Side-chain recognition between a minibinder and RecX

The starting design is an 87-residue minibinder that rests its first and fourth helices, and the loop preceding them, against the regulatory protein RecX from Bacteroidota. All structures here are modeled, so every effect on binding is a prediction rather than a measurement.

Target: MEDASRKRKTYTPGEALQKIAAYCAYQERSHREVEDKLRSYGLDEDEAGEIIIRLVREKLLDEERFARSFVRGKYRLKKWGRRRIRMELKQRRISEFCIKAGMSEIDGDEYYQNLRELLEKKNALEKESNPLKRRQKLSVYATQKGYEADLIQDALGEILAED

Starting design: DDDDDDDEYAYLSKPERRQRAIRILRRLVSDSNSSAVSEALSKLRKARKSLGKRSSRNLERFIRNFEDVDDDLLIEMIPAFIKVRSQ

Folding the sequences together gives this model.
């Protein structure tokens, strides 16, 4: 009956497999990302499920590998703190097992150095002259990046003592 | 326009993506019989002349020399191997 609506369901399962295999080959993907992409191809749940099983079997899709890659990229490139990284993985429906595996990619010394550098740069740009308000603004900034409160206070104590 | 989304999803640099694609292809070749490999190469040769100039008689030697293959072709090769394995 409807042919114009087929623009949104424009791919056969075979065509979709080709496109999604390239999508997964380009970069690590979460299961949610693949499900959403296959829906955009117009596939129903059964068709998408069969393709996902195939991608896992071919090792093109792996939730633990995604989690590890995501954590490594976010803490090294975006300088995110652990709390933000964990929240983002949960939003992507990553299991606790895979989140723990991914978080193990973080080197604690590098992570703390990232926090120090973040705060040093922000401190150099901060215009607030009141010392208590200044410290609070820096702390809020690092908290929004997802860093832990005890680490933030340690780093601020070191940075603000160094003048 | 989607700069923020790209930044949030950028997990791998361009060299890292290339190395990932090469590792995937080496595994797919290793897990495939010679008939499936020959079929995948035949389909790719029809799509790209530059691939046809490389020796298809020794696919493992070709795979070792992925250094000369552009990123787009590396990505295109993966679905081709997936297709022939599914029949």
């Amino acid at each position: 009956m409807e042919d114009a609506s087929r623009k949104r369901k424009t791919y056969t399962p075979g065509e979709a497999l080709q496109k999604i295999a390239a999508y997964c080959a380009y970069q690590e993907r979460s299961h949610r990302e693949v499900e959403d992409k296959l829906r955009s191809y117009g596939l129903d749940e059964d068709e998408a499920g069969e393709i996902i099983i195939r991608l896992v079997r071919e090792k093109l899709l792996d939730e633990e590998r995604f989690a590890r890659s995501f954590v490594r990229g976010k803490y090294r490139l975006k300088k995110w703190g652990r709390r933000r990284i964990r929240m983002e993985l949960k939003q992507r429906r990553i299991s606790e097992f895979c989140i723990k595996a991914g978080m193990s990619e973080i080197d604690g010394d590098e992570y703390y150095q990232n926090l120090r550098e973040l705060l040093e740069k922000k401190n150099a740009l901060e215009k607030e002259s009141n010392p208590l308000k200044r410290r609070q603004k820096l702390s809020v900034y690092a908290t929004q990046k997802g860093y832990e409160a005890d680490l933030i206070q340690d780093a601020l104590g070191e940075i603000l003592a160094e003048d | 326009d989607d700069d923020d989304d790209d930044d949030e999803y950028a997990y791998l640099s361009k060299p890292e993506r290339r190395q990932r694609a090469i590792r995937i292809l080496r595994r797919l070749v290793s897990d495939s019989n010679s008939s499936a490999v020959s079929e995948a190469l035949s389909k790719l040769r029809k799509a790209r002349k530059s691939l046809g100039k490389r020796s298809s008689r020794n696919l493992e030697r070709f795979i070792r020399n992925f250094e000369d293959v552009d990123d787009d072709l590396l990505i295109e090769m993966i679905p081709a191997f997936i297709k022939v394995r599914s029949q």

The binder's fourth helix lays Ile75, Ile78, Pro79 and Ile82 along the target helix spanning Leu17 to Ala25, while Arg85 pairs with target Glu58. From the first helix, Arg20 hydrogen-bonds to the target backbone at Cys24 and Ala25 and forms a salt bridge with Glu28, despite the target's positive Arg65 nearby. In the binder's loop, Tyr11 lies against target Gln27, Phe66 and Phe70. Each round mutates the working design, the best binder so far, and is judged against it.

In the first round, histidine in place of Tyr11, with asparagine in place of Ala80, is expected to lower affinity sharply. No reliable bound structure emerges, so the cost cannot be assigned to either the loop's ring or the alanine grazing target Gln18.

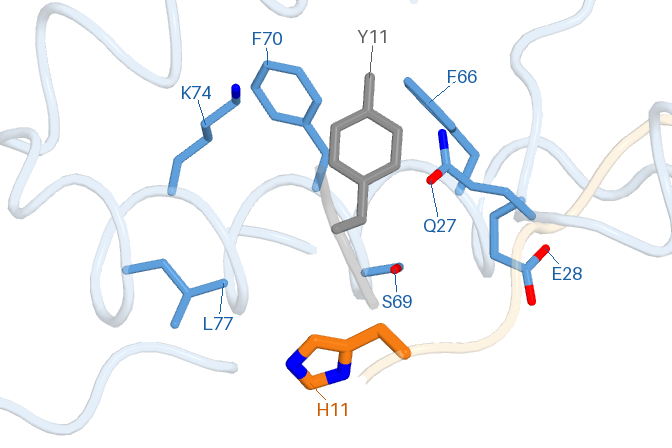
Histidine in place of Tyr11 near target Phe66 and Phe70, with the old side chain gray, the new orange and the target blue. The close-ups each come from a single predicted structure, whose polar contacts are dashed; only those that persist from model to model count as bonds in the text.

The next variant has histidine in place of Tyr11, glycine in place of Pro79 and leucine in place of Lys83. It is the stronger predicted binder and becomes the working design. His11 stays against target Phe66 and Phe70. Gly79 gives up most of proline's contact, but Leu83 extends from target Gln18 to Gly14, and binder Ile82 gains target Ala21. Closer nonpolar packing may explain the gain, though the mutations share the credit.

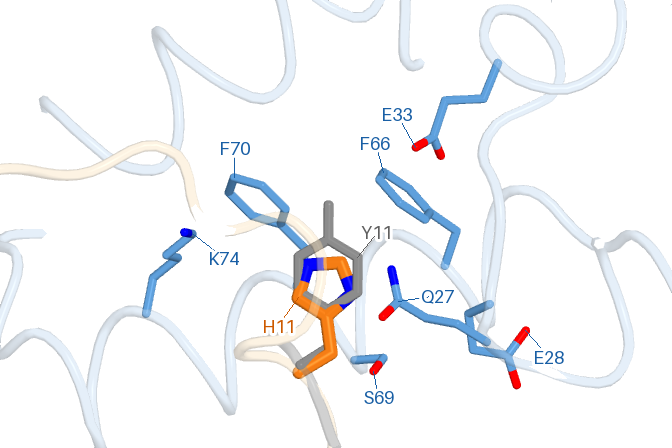
Histidine in place of Tyr11 among target Gln27, Phe66 and Phe70.

Glutamine in place of Asp7 and lysine in place of Arg20 probably leave the binder holding far less tightly. Asp7 only grazed target Lys74. Lys20 keeps the salt bridge to target Glu28 but loses the backbone bond to Ala25, suggesting that one amino group cannot bridge sites as arginine's broad guanidinium does.

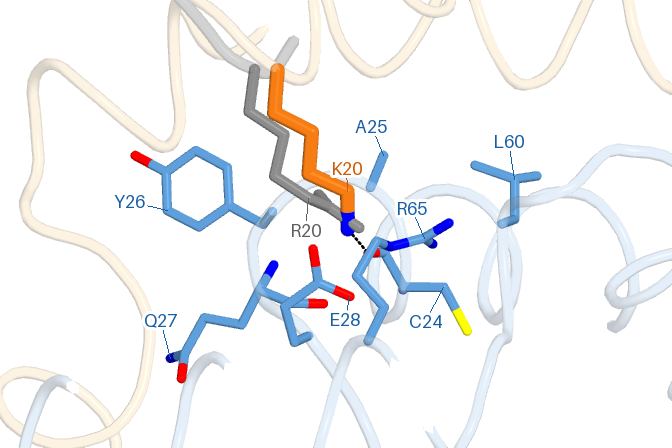
Lysine in place of Arg20 near target Cys24, Ala25 and Glu28.

Glutamine in place of His11, with tyrosine in place of Leu83, is likely a setback. Gln11 leaves target Phe66 and Phe70, which may prefer a ring as partner, and Tyr83 retains target Gly14 but loses Gln18.

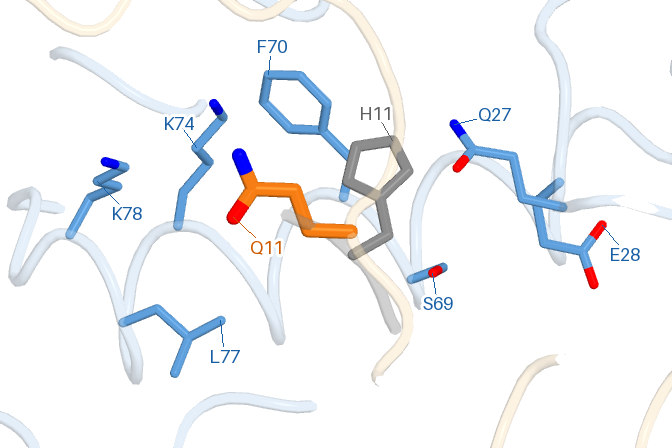
Glutamine in place of His11 near target Ser69, Phe70 and Lys74.

Aspartate in place of Tyr9, tyrosine in place of Arg85 and histidine in place of Ser86 are expected to lower affinity greatly. Position 9 remains marginal, and His86 adds a hydrogen bond to target Arg54. Neutral Tyr85 touches target Glu58 without a salt bridge, a plausible source of the loss.

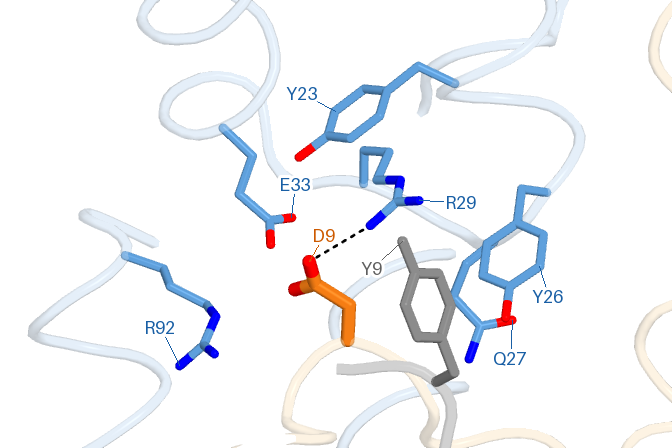
Aspartate in place of Tyr9 near target Gln27 and Arg92.

Another variant carries glutamate in place of Asp4, lysine in place of Arg20 and proline in place of Ala80. It is predicted to be much weaker, with no dependable placement on the target. Besides the loss of arginine, proline may disturb the binder's fourth helix.

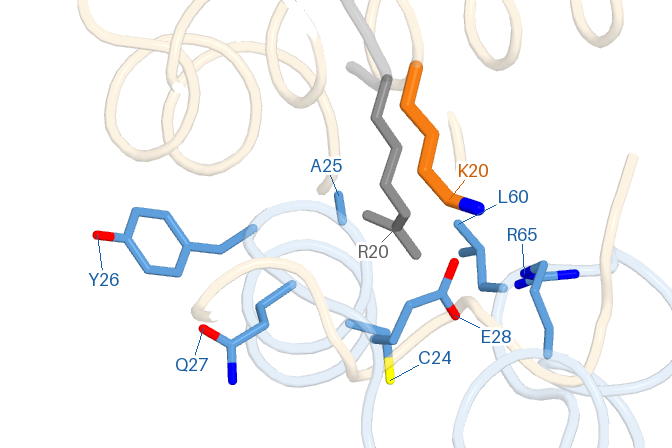
Lysine in place of Arg20 beside target Cys24, Ala25 and Glu28.

With glutamate in place of Asp4 and valine in place of Leu28, the binder probably binds far less tightly. It shifts position, but the original residues merely brushed target Arg84 and Glu58, respectively, so contacts do not explain the drop.

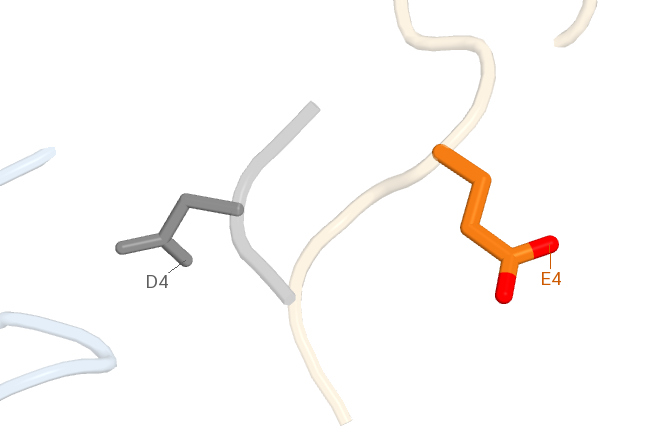
Glutamate in place of Asp4, with no target residue close enough to draw.

Proline in place of Leu28, valine in place of Ile75 and phenylalanine in place of Ala80 are likely a major setback. The complex cannot be modeled confidently. Proline could disrupt the first helix, and valine shortens a side chain that covered target Ala22, Ala25 and Tyr26.

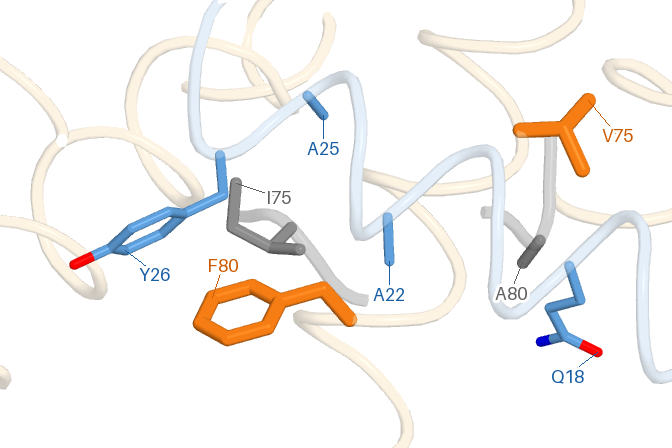
Phenylalanine in place of Ala80 and valine in place of Ile75 along target Gln18, Ala22 and Ala25.

Glutamate in place of Asp1, asparagine in place of Leu12 and histidine in place of Arg17 are expected to lower affinity. Position 1 stays free, and Asn12 loses a glancing contact with target Ser69. His17 remains on target Tyr26 and adds a bond to its backbone, leaving the decline without a clear cause.

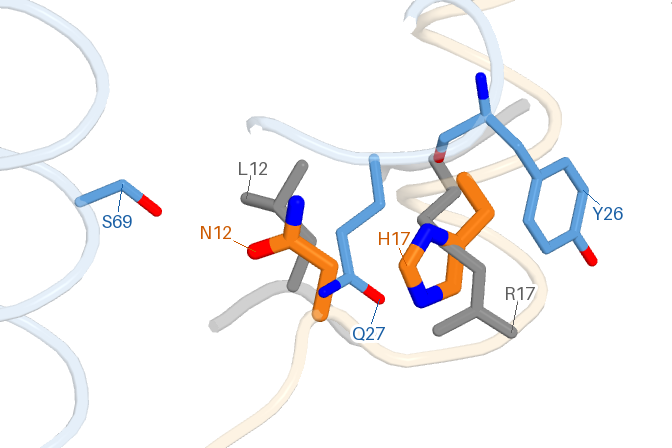
Histidine in place of Arg17 and asparagine in place of Leu12 near target Tyr26, Gln27 and Ser69.

The following variant has glutamine in place of Arg20 and phenylalanine in place of both Ile82 and Leu83. It is much the weaker binder in the models. Both rings reach more of the target, including Leu55 for Phe82, but the binder moves, and Gln20 forfeits the backbone bonds and salt bridge. Extra packing apparently cannot compensate.

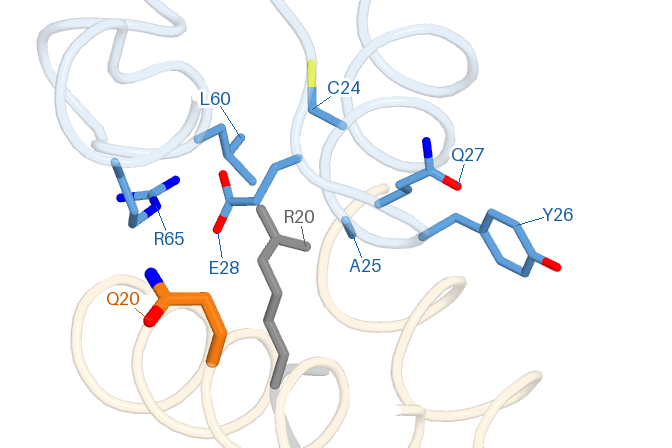
Glutamine in place of Arg20 near target Ala25 and Glu28.

Alanine in place of Arg17, phenylalanine in place of Ile24 and lysine in place of Arg27 probably loosen binding. Ala17 still meets target Tyr26, and Phe24 spreads from target Leu60 to Ala25. However, the binder shifts, its Ile75 leaves target Ala25, and Lys27 loses arginine's bond to the backbone of target Glu58.

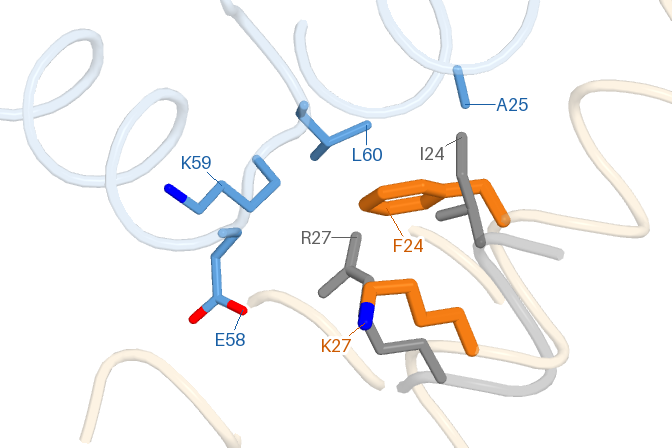
Phenylalanine in place of Ile24 and lysine in place of Arg27 near target Ala25, Glu58 and Leu60.

Lysine in place of Tyr9, glutamate in place of Arg20 and phenylalanine in place of Arg27 are likely a severe setback. No convincing complex forms. Both arginines that bonded to the target backbone are gone, and Glu20 would face the like charge of target Glu28.

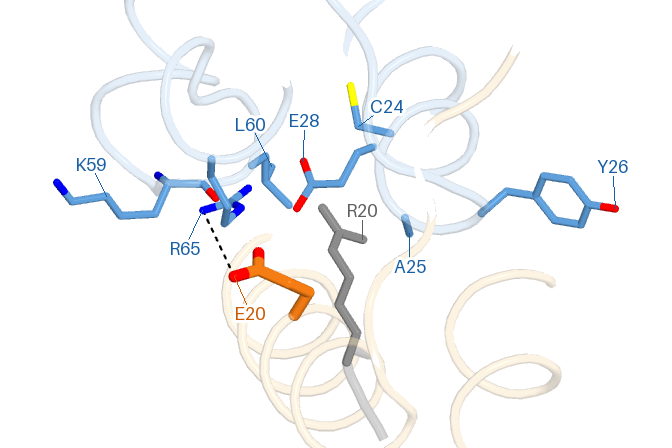
Glutamate in place of Arg20 near target Glu28 and Arg65.

Asparagine in place of Asp4, with methionine in place of Arg20, is expected to lower affinity. Asn4 makes no lasting contact, and Met20 lies against target Arg65. As the binder shifts, its Arg17 takes over the backbone bonds to target Cys24 and Ala25, perhaps softening the loss.

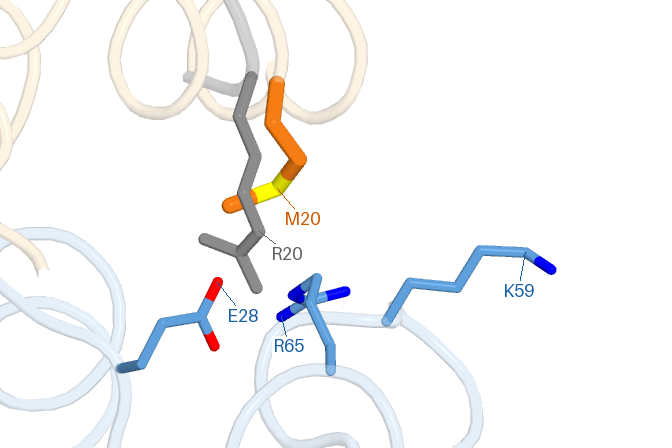
Methionine in place of Arg20 near target Glu28 and Arg65.

A further variant has phenylalanine in place of Asp3 and methionine in place of Leu12. It is the stronger predicted binder and becomes the working design. Where aspartate had no partner, Phe3 covers target Ala22, Tyr23 and Tyr26, a largely nonpolar patch suited to a ring. Met12 settles against target Gln27 and Glu28, and the binder's loop gains backbone bonds to target Gln27, Lys74 and Arg92. Together the mutations seem to fasten the loop down.

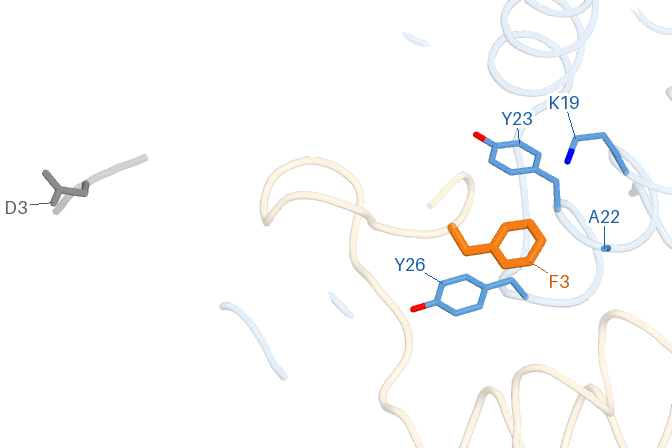
Phenylalanine in place of Asp3 beside target Ala22, Tyr23 and Tyr26.

Methionine in place of Asp4 and asparagine in place of both Glu76 and Ala80 probably weaken binding greatly. The bound arrangement becomes uncertain, although the original residues had little or no target contact. Asparagine's poor fit to helices may contribute.

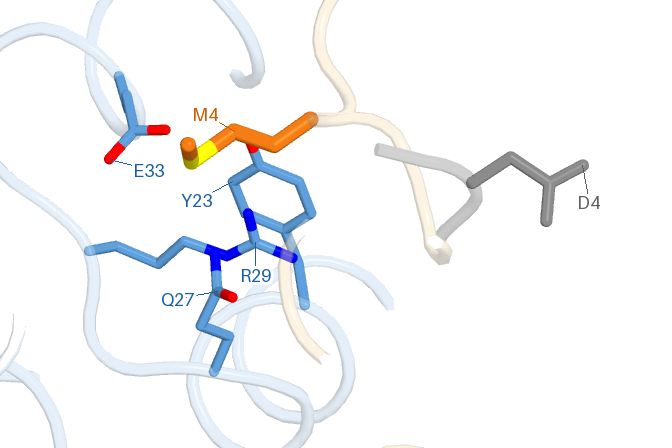
Methionine in place of Asp4 near target Tyr23 and Gln27.

Lysine in place of Arg20, with asparagine in place of Ala80, is likely a large setback. Again no reliable complex appears. Arginine's bonds to target Cys24 and Ala25 are at stake, but either mutation could be responsible.

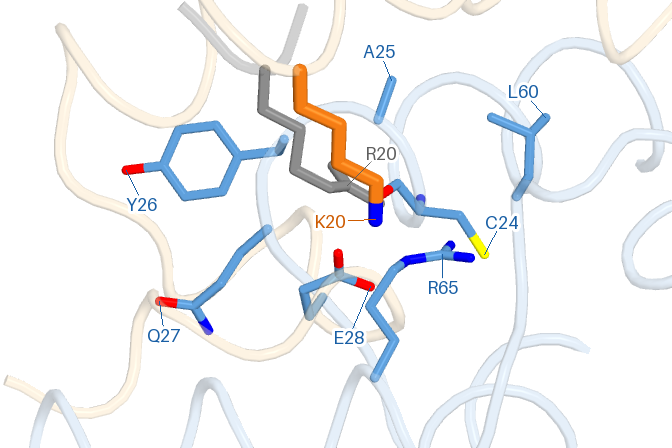
Lysine in place of Arg20 near target Cys24, Glu28 and Arg65.

Lysine in place of Met12 and tyrosine in place of Arg85 are expected to lower affinity steeply. The model finds no secure fit. Lysine brings positive charge near target Lys74, while tyrosine removes the charge that paired with target Glu58.

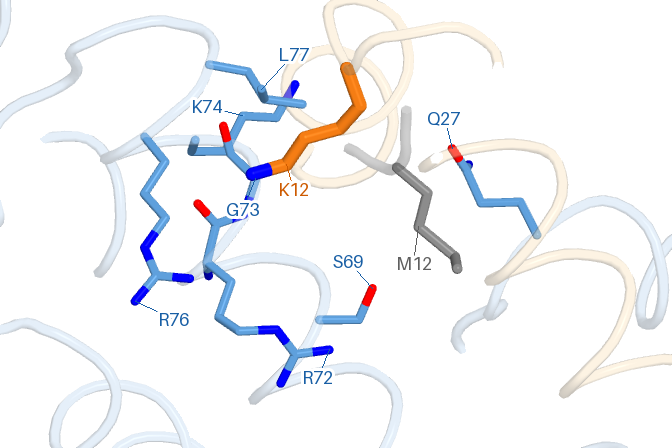
Lysine in place of Met12 near target Gln27, Ser69 and Lys74.

The variant with phenylalanine in place of Leu83 and alanine in place of Ser86 is predicted to be neither stronger nor weaker, and the working design stands. Phe83 still covers target Gly14 and Gln18, and Ala86 still meets target Arg54, suggesting some latitude at this end of the helix.

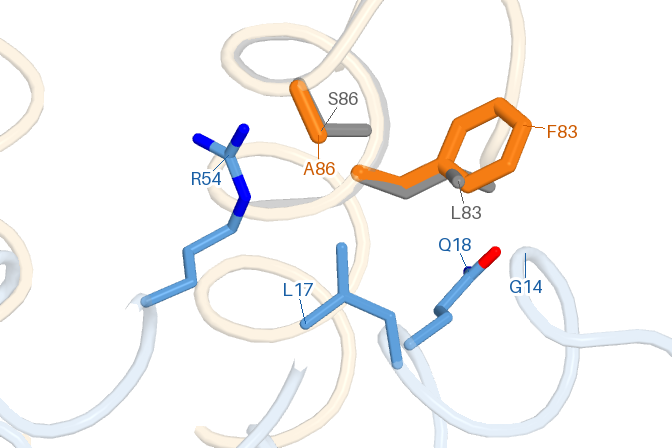
Phenylalanine in place of Leu83 and alanine in place of Ser86 near target Gly14, Gln18 and Arg54.

The best design overall carries Phe3, His11, Met12, Gly79 and Leu83, and is predicted to bind far better than the start, with a confidently modeled interface.

Final design: DDFDDDDEYAHMSKPERRQRAIRILRRLVSDSNSSAVSEALSKLRKARKSLGKRSSRNLERFIRNFEDVDDDLLIEMIGAFILVRSQ

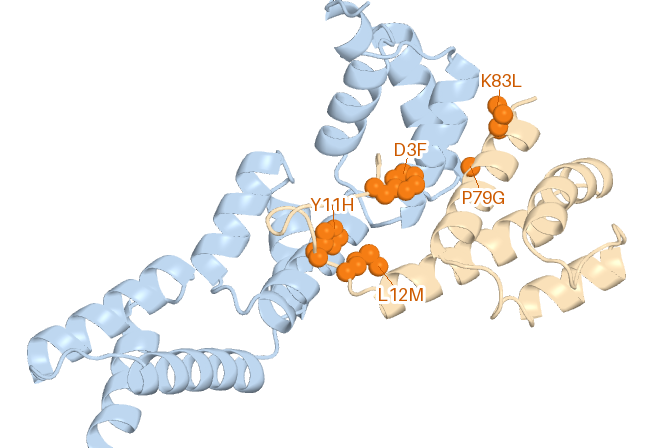
The final complex, with the target pale blue, the binder pale orange and the changed side chains as orange spheres.

Since mutations always came in groups, preferences at single positions are inferences. The predictions favor arginine at binder position 20, joining target Glu28 to the backbone of Cys24 and Ala25, and arginines at 27 and 85 engaging target Glu58. They favor nonpolar side chains at 24, 75, 78, 82 and 83, covering the target from Gly14 to Tyr26 and at Leu60. In the binder's loop, they favor an aromatic residue at 3 against target Tyr23 and Tyr26, histidine at 11 against Phe66 and Phe70, and methionine at 12 beside Gln27. They argue against replacing Arg20, even with lysine, and against prolines introduced within the helices. Ala80 and Leu28 are also best left alone, since every variant changing either fares far worse in the models despite their scant contact with the target.